Researcher: What surface of the chemotaxis protein CheW does this antibody Fv cover?

Modeller: A patch of helices, strands and loops where hydrophobic and charged side chains lie close together. Every structure here, like every gain or loss in binding, is computed rather than measured.

Researcher: The target sequence is: MSTQLVLFKVNNEVFAISINHVNIIEKISDIYKVPDTPVYIEGLINLRGKVHTVFNLRKKFGYQPIDFDDNTRIIILNHESMVGLLVDEVFEIFSTEDSGIKPAPDLISGLSGKFFSGVVEKDGKIVLILDLDKLFEK

The starting design is: VH: QVQLVQSGAEVKKPGASVKVSCKASGYNFTSKFMHWVRQAPGQGLEWMGRIHPHAGTAKYAPRLQDRVTMTRDTSTSTVYMELSSLRSEDTAVYYCARFNYDEGLDYWGQGTTVTVSS VL: DVVMTQSPLSLPVTLGQPASISCKSSQSLLDINFDNALHWFQQRPGQSPRRLIYKASDRDSGVPDRFSGSGSGTDFTLKISRVEAEDVGVYYCMQTDQPPWTFGQGTRLEIK

In silico complex, binder last:
């Protein structure tokens, strides 16, 4: 059985999310700030009459914030909550066999392994697959 | 009109399995998560898990995750819940319910009574 | 798991009088969308649950305006301004902030 992964970048590192969790990928647009929220909550975005919370992965991972550019994307999720992930770039859909996905180590690339459900090798490099449940855990 | 119609009552012996169906109509079946909730006689509601009808992926309550399987058939707009290794405490009414994002469970099926007795 | 605690568990009420049901959560239910992920359901005898209130205070379509929800964070209340005979049943709160989704124990409303 194969799995399709949407590949994206944060701080020049390559990450993945299962395509099954992706509703649509949008360009950046007006984000409305919400006071007294964690720094990684970028704000709210209105997409076709529906309000989504924008979760900034760069800030969640503790990387230096950057200005948004033409490559910046919001990955709107198929999730219980109305939420999108703000990422630096989305660039590829990668297919892999389920057997090619390995458990995530406890700590990799300076990031807590708890945010990832697994790893996959692509072109000799390790790609970290997000665990949305752990990512949104309070 | 959104409608969730469940399969009929079941009587099972301990150790058996049961598979309950829930047929959805009146909306885009693949656009909303489907949840299963059960209620033992005289007791409250217990969340069992949910399935993403488009992806077919499921998340289960930890207490049940080793015995419950949720599946779907998009061609018939039907979700299924299978509970294995049945025990007497699994006697309950089983409901499917549609999840509408952060608005909770807005439409419920009529319920399916499962009785586990020796 | 988020624990949902309802009180009272049994609520005898005189017809035409108000009723109030408390639901408390073990942690804040303010979700990632800044909504209170707390919902109220009514289960009449022999029937499936029916959604009454979602997001703590939003009344579902077709629900009489004598039902109202209030509260935020960890403390929530369902109120019925004037109890009618058709209101007999069990009322549940439910949280949808953190999996697994959890329900309160239920409050049985009866006419005394």
């Amino acid at each position: 059985m194969s799995t399709q992964l949407v590949l994206f970048k944060v701080n020049n590192e390559v990450f993945a999310i299962s395509i099954n969790h992706v509703n649509i990928i949008e360009k950046i647009s007006d984000i409305y700030k919400v006071p007294d929220t964690p720094v990684y909550i970028e704000g709210l975005i209105n997409l076709r009459g529906k309000v989504h919370t924008v979760f900034n992965l760069r800030k969640k991972f503790g990387y230096q914030p950057i200005d948004f550019d033409d490559n910046t994307r919001i990955i709107i999720l198929n999730h219980e909550s109305m939420v999108g992930l703000l990422v630096d770039e989305v660039f590829e859909i990668f297919s892999t066999e389920d057997s090619g996905i390995k458990p995530a180590p406890d700590l990799i690339s300076g990031l807590s392994g708890k945010f990832f459900s697994g790893v996959v090798e692509k072109d000799g490099k390790i790609v970290l697959i997000l665990d949305l449940d752990k990512l949104f855990e309070k | 009109q959104v409608q969730l119609v469940q399969s009929g009552a079941e009587v099972k012996k301990p150790g058996a399995s049961v598979k309950v169906s829930c047929k959805a109509s009146g909306y885009n079946f693949t656009s909303k998560f489907m949840h299963w909730v059960r209620q033992a006689p005289g007791q409250g509601l217990e969340w069992m898990g949910r399935i993403h009808p488009h992806a077919g992926t499921a998340k289960y309550a930890p207490r049940l995750q080793d015995r419950v399987t949720m599946t779907r058939d998009t061609s018939t707009s039907t979700v299924y819940m299978e509970l294995s290794s049945l025990r007497s405490e699994d006697t309950a009414v089983y409901y499917c319910a549609r999840f509408n994002y952060d608005e909770g469970l807005d439409y419920w099926g009529q319920g399916t009574t499962v009785t586990v007795s020796s | 798991d988020v624990v949902m605690t309802q009180s009272p568990l049994s609520l005898p009420v005189t017809l035409g009088q108000p009723a109030s049901i408390s639901c408390k959560s073990s942690q804040s239910l303010l979700d990632i969308n800044f909504d209170n992920a707390l919902h109220w359901f009514q289960q009449r005898p022999g029937q499936s649950p029916r959604r009454l209130i979602y997001k703590a205070s939003d009344r579902d379509s077709g629900v009489p305006d004598r039902f109202s929800g209030s509260g935020s964070g960890t403390d929530f209340t369902l109120k019925i301004s004037r109890v009618e005979a058709e209101d007999v049943g069990v009322y549940y709160c439910m949280q949808t902030d953190q999996p697994p989704w959890t329900f309160g124990q239920g409050t049985r409303l009866e006419i005394k």

Binder residues carry H: for heavy chain or L: for light, target residues have no prefix, and numbering is sequential along each chain. The reference is the best design so far.

Take N to W at position L:33 with F to Q at position L:34. Is binding up, down or flat?

Modeller: The start has no reliable placement on CheW, so its residues have no assignable contacts. Predicted binding is down. The variant is not reliably placed either, leaving the cause open.

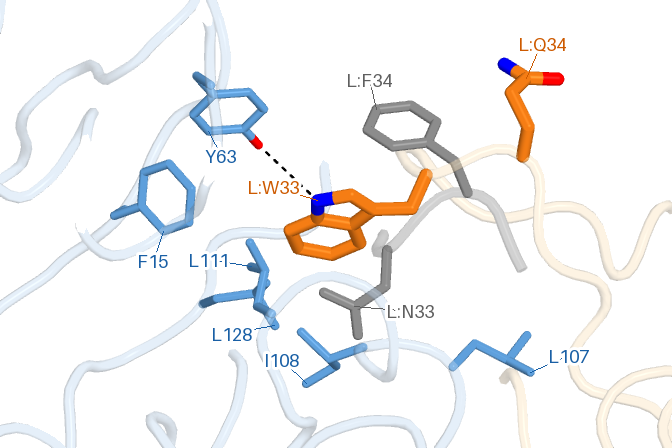
The mutations to L:W33 and L:Q34 are overlaid near target F15, Y63 and L107, with old side chains gray, new ones orange and target residues blue. Throughout, dashed lines are the polar contacts of just the one model drawn; the description keeps to bonds found in a majority of the models.

Researcher: Is the interaction likely to be reinforced by F to H at position H:33 with H to N at position H:52?

Modeller: Neither original ring has a known partner. No, the prediction is that it is likely undermined. No dependable pose emerges to explain why.

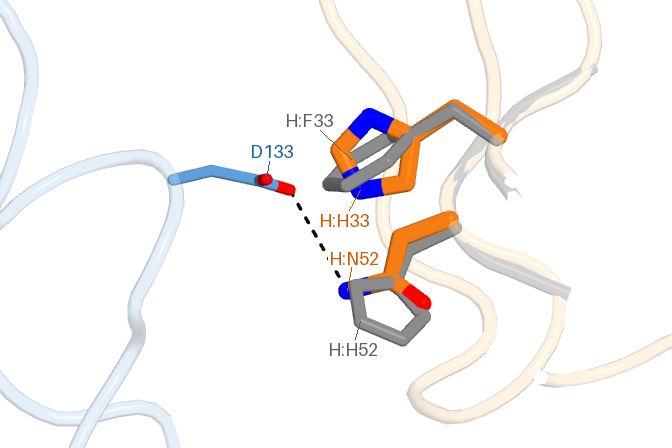
The mutations to H:H33 and H:N52 are overlaid near target D133.

Researcher: Would one anticipate weaker binding from F to H at position H:33 with L to Y at position L:29?

Modeller: What the old residues touch is unknown. Yes, weaker binding is anticipated. The placement stays uncertain, and neither mutation can be blamed alone.

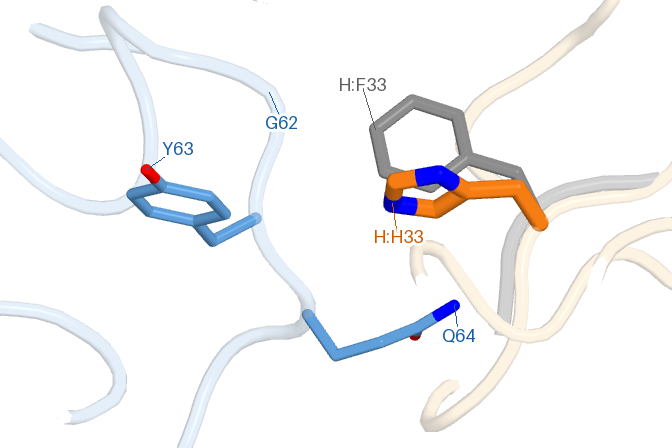
The mutation to H:H33 is overlaid near target G62, Y63 and Q64.

Researcher: Is H to F at position H:52 expected to increase affinity?

Modeller: H:H52 has no defined contacts. No, a decrease is expected. The ring loses its hydrogen-bonding nitrogens, but without a settled pose I cannot say whether that matters.

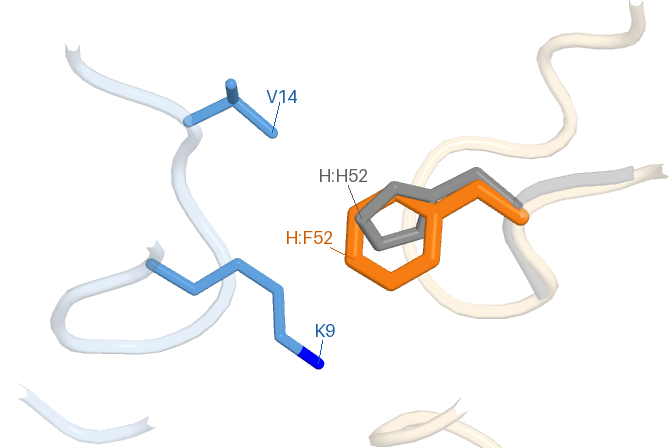
The mutation to H:F52 is overlaid near target K9 and V14.

Researcher: Would a design with D to L at position H:102 outcompete the reference?

Modeller: This CDR-H3 aspartate has no established partner. No, the design is predicted to lose. A charge gives way to a hydrophobic group, with no trustworthy contacts to interpret.

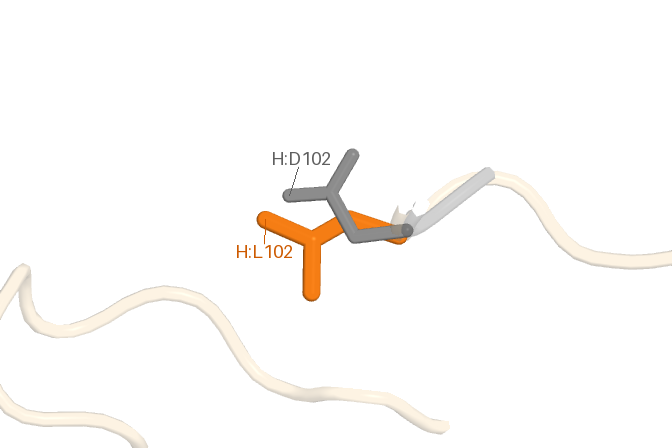
The mutation to H:L102 is overlaid with no target residue close enough to draw.

Researcher: Up, down or flat after F to N at position H:33 and Y to I at position H:101?

Modeller: The partners of both aromatics are undetermined. Computed binding is down. Two heavy-chain loops each lose a ring, but the complex remains too uncertain to give a reason.

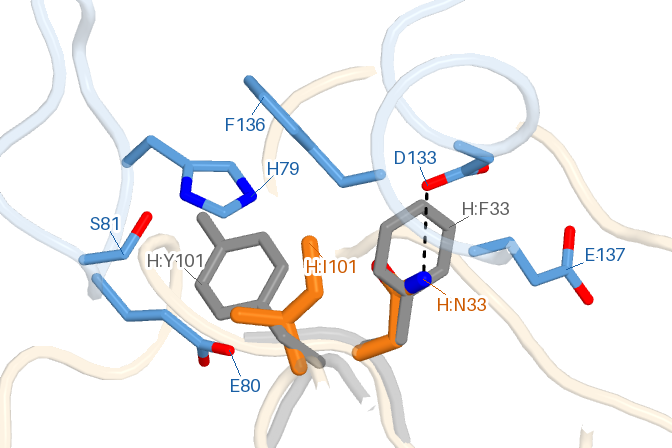
The mutations to H:N33 and H:I101 are overlaid near target H79, E80 and F136.

Researcher: Is F to Y at position L:34 likely to reinforce the interaction?

Modeller: L:F34, in CDR-L1, cannot be located against the target. No, the modelled interaction is likely undermined. Only a hydroxyl is added, and its surroundings are unresolved.

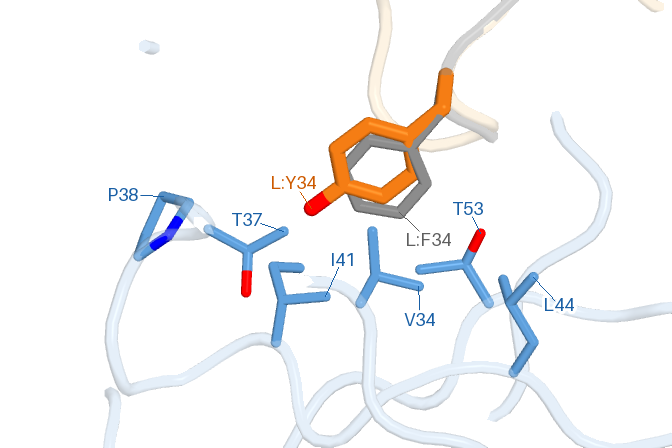
The mutation to L:Y34 appears with target V34, T37 and L44.

Researcher: Would one anticipate poorer binding with R to Y at position H:50 and N to T at position L:33?

Modeller: I cannot assign contacts to either original residue. Yes, poorer binding is anticipated. CDR-H2 loses a positive charge, though no firm pose ties that to the result.

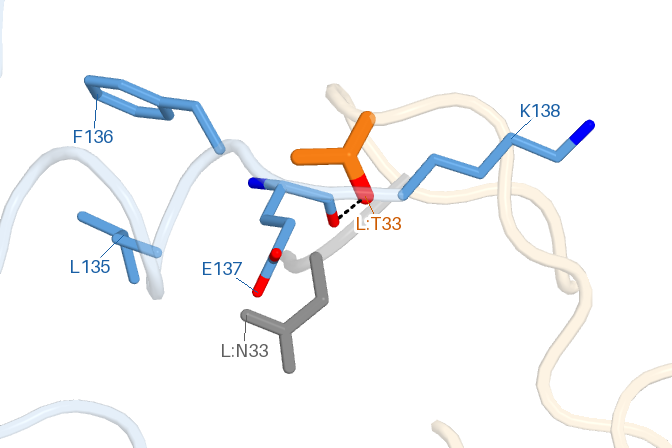
The mutation to L:T33 is overlaid near target F136, E137 and K138.

Researcher: Are Q to E at position L:27 and Q to W at position L:98 expected to raise affinity?

Modeller: Neither glutamine has a known contact. No, a decrease is expected. The added acid and bulky ring leave the binding geometry undecided.

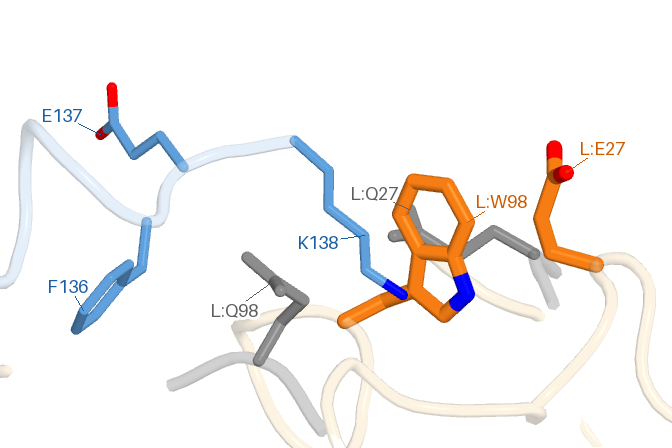
The mutations to L:E27 and L:W98 appear with target F136, E137 and K138.

Researcher: Would F to E at position H:33 with R to H at position H:50 outcompete the reference?

Modeller: The old contacts are again unknown. No, on the predictions it would plausibly lose. Both mutations shift the charge in the negative direction, but no secure placement shows the consequence.

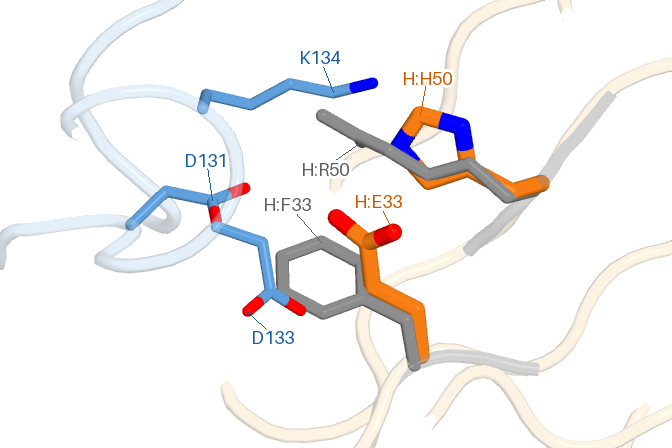
The mutations to H:E33 and H:H50 are overlaid near target D131, D133 and K134.

Researcher: H to S at position H:52 with L to W at position L:30: up, down or flat?

Modeller: Neither starting residue has an identifiable partner. Down, by prediction. One side chain shrinks and the other grows, with no reliable structure to separate their effects.

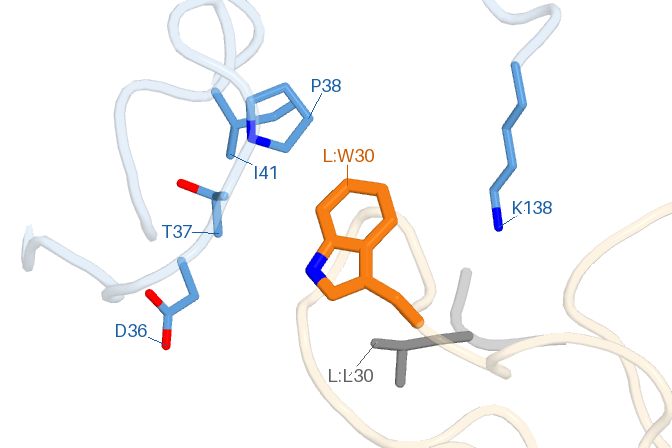
The mutation to L:W30 appears with target T37, I41 and K138.

Researcher: Is the interaction likely to be reinforced by S to D at position L:28?

Modeller: What this CDR-L1 serine meets is unclear. No, it is predicted to be undermined. The pose remains doubtful, and the start is still the reference.

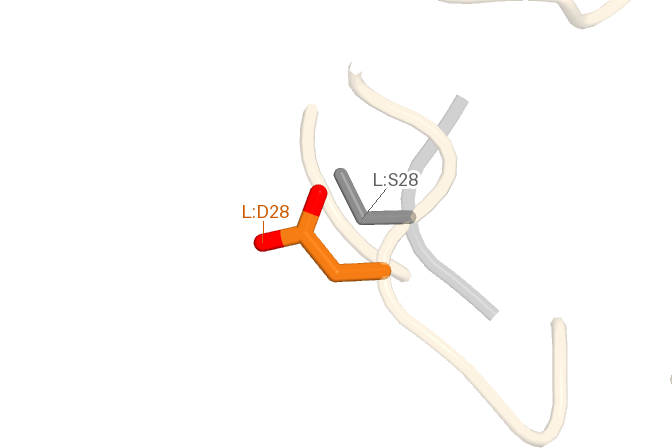
The mutation to L:D28 appears with no target residue close enough to draw.

Researcher: Would one anticipate weaker binding from H to K at position H:54?

Modeller: H:H54, in CDR-H2, has no assignable contact. No, one would anticipate better binding, and this design becomes the reference. The binder can now be placed, but H:K54 makes no lasting contact with CheW, so its contacts do not explain the gain.

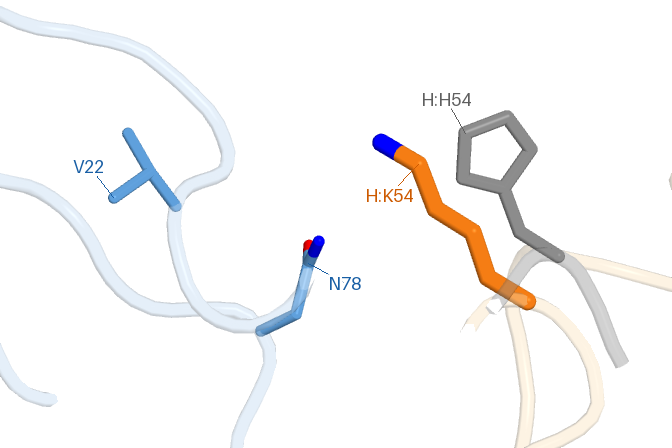
The mutation to H:K54 appears with target V22 and N78.

Researcher: Are D to A at position L:60 and P to L at position L:99 expected to increase affinity?

Modeller: Neither L:D60 in CDR-L2 nor L:P99 in CDR-L3 touches the target consistently. Yes, a large increase is expected, and both mutations join the reference.

L:A60 still has no stable contact, while L:L99 rests against D133. Elsewhere, H:H35 gains a hydrogen bond to E80, H:R50 a salt bridge with D133, and H:H52 a contact with H21. Replacing a rigid proline may let the loop adjust and seat the heavy chain against those acids. That is an inference, since neither mutation appears alone.

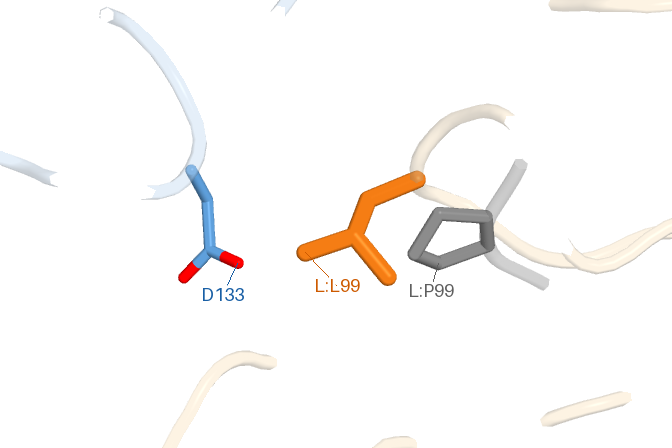
The mutation to L:L99 appears with target D133.

Researcher: Would a design with D to E at position L:97 outcompete the reference?

Modeller: L:D97, in CDR-L3, forms a salt bridge with K138. No, the design is predicted to lose, so aspartate stays.

L:E97 still touches K138, but the salt bridge is gone. Neighbouring L:Q98 also loses its packing against K138 and its hydrogen bond to that residue's backbone. The charge is unchanged, so glutamate's extra methylene probably spoils the spacing around the lysine.

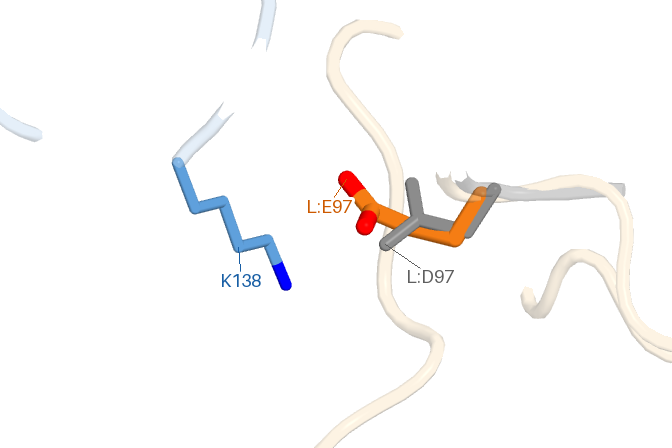
The mutation to L:E97 appears with target K138.

Researcher: Up, down or flat after H to F at position H:52 and Y to R at position H:101?

Modeller: H:H52 lies against H21 and hydrogen-bonds to the backbone of N78, while H:Y101 leans on M82. Predicted binding is up, and both mutations are carried forward.

H:F52 gives up the hydrogen bond but fits against both H21 and N78, and H:R101 keeps the M82 contact. H:A55 now touches H21, and H:T57 hydrogen-bonds to it, suggesting that CDR-H2 settles more closely there. Yet H:F52 alone fares worse in the starting design, so any benefit may depend on the other mutations, or the gain may come from H:R101.

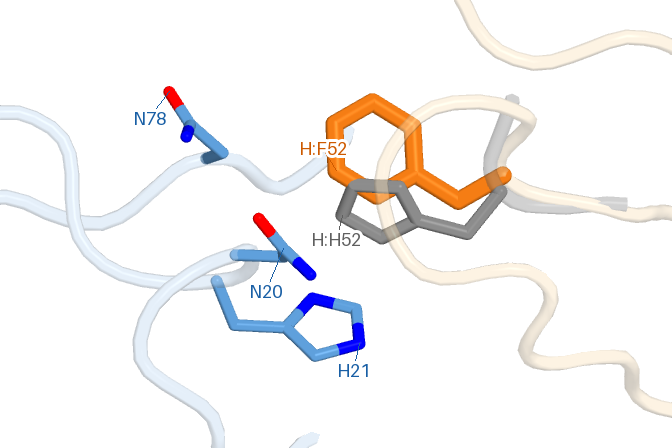
The mutation to H:F52 appears with target N20, H21 and N78.

Researcher: Is the interaction likely to be reinforced by K to G at position H:54 with F to I at position H:99?

Modeller: In this reference H:K54 lies against N20, and H:F99 in CDR-H3 against E80. No, the modelled interaction is likely undermined by a wide margin, and the reference stands.

H:G54 hydrogen-bonds to N20 through its backbone, while H:I99 only grazes E80. H:F52 loses N78, and the hydrogen bonds from H:T57 to H21 and from L:Q98 to the K138 backbone disappear. Glycine may loosen CDR-H2, and isoleucine may fail to fill the ring's space, but their shares cannot be separated.

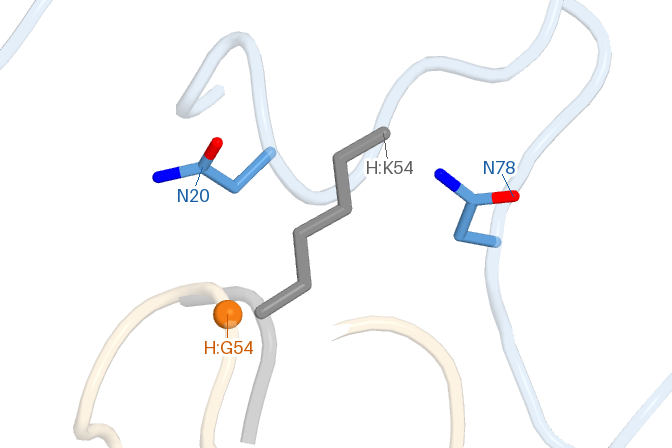
The mutation to H:G54 appears with target N20 and N78.

Researcher: Which design ranks best overall?

Modeller: The one carrying H:F52, H:K54, H:R101, L:A60 and L:L99. It is predicted to bind far better than the start, with a confidently modelled interface. Its sequence is: VH: QVQLVQSGAEVKKPGASVKVSCKASGYNFTSKFMHWVRQAPGQGLEWMGRIFPKAGTAKYAPRLQDRVTMTRDTSTSTVYMELSSLRSEDTAVYYCARFNRDEGLDYWGQGTTVTVSS VL: DVVMTQSPLSLPVTLGQPASISCKSSQSLLDINFDNALHWFQQRPGQSPRRLIYKASDRASGVPDRFSGSGSGTDFTLKISRVEAEDVGVYYCMQTDQLPWTFGQGTRLEIK

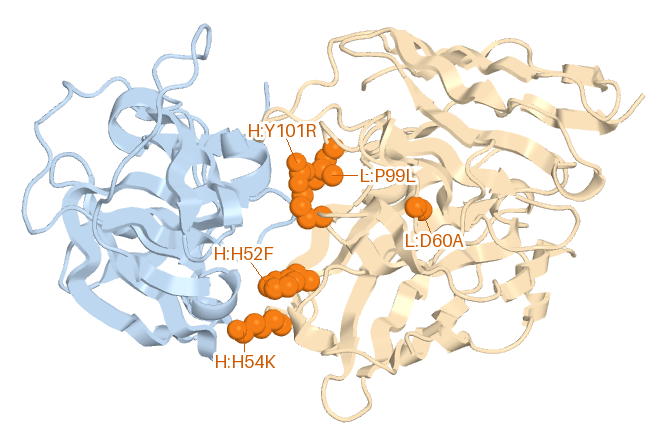
The whole final complex shows the target in pale blue and the binder in pale orange, with side chains that differ from the start as orange spheres.

Researcher: What does this target want from a binder?

Modeller: The predictions favor complementary charges. H:R50 pairs with E80 and D133, H:K59 with D131, and the short acid L:D97 with K138, which also hydrogen-bonds with L:S28, L:L30 and L:Q98. Around E80 they favor aromatics at H:33, H:99 and L:101, plus a hydrogen-bonding histidine at H:35.

Hydrophobic side chains in CDR-L1 cover the nonpolar surface: L:I32 meets I41, F55, V83 and F136, and L:F34 meets V34, T37 and L44. Between them, polar L:N33 hydrogen-bonds to T53. In CDR-H2, H:F52, H:K54, H:A55 and H:T57 fit around N20, H21 and N78, while elsewhere L:L99 meets D133 and H:R101 meets M82. Most of these roles rest on the final model rather than on isolated mutations.

The predictions argue against lengthening L:D97, against combining glycine at H:54 with isoleucine at H:99, and, at least in the starting design, against tyrosine at L:34, aspartate at L:28 or leucine at H:102.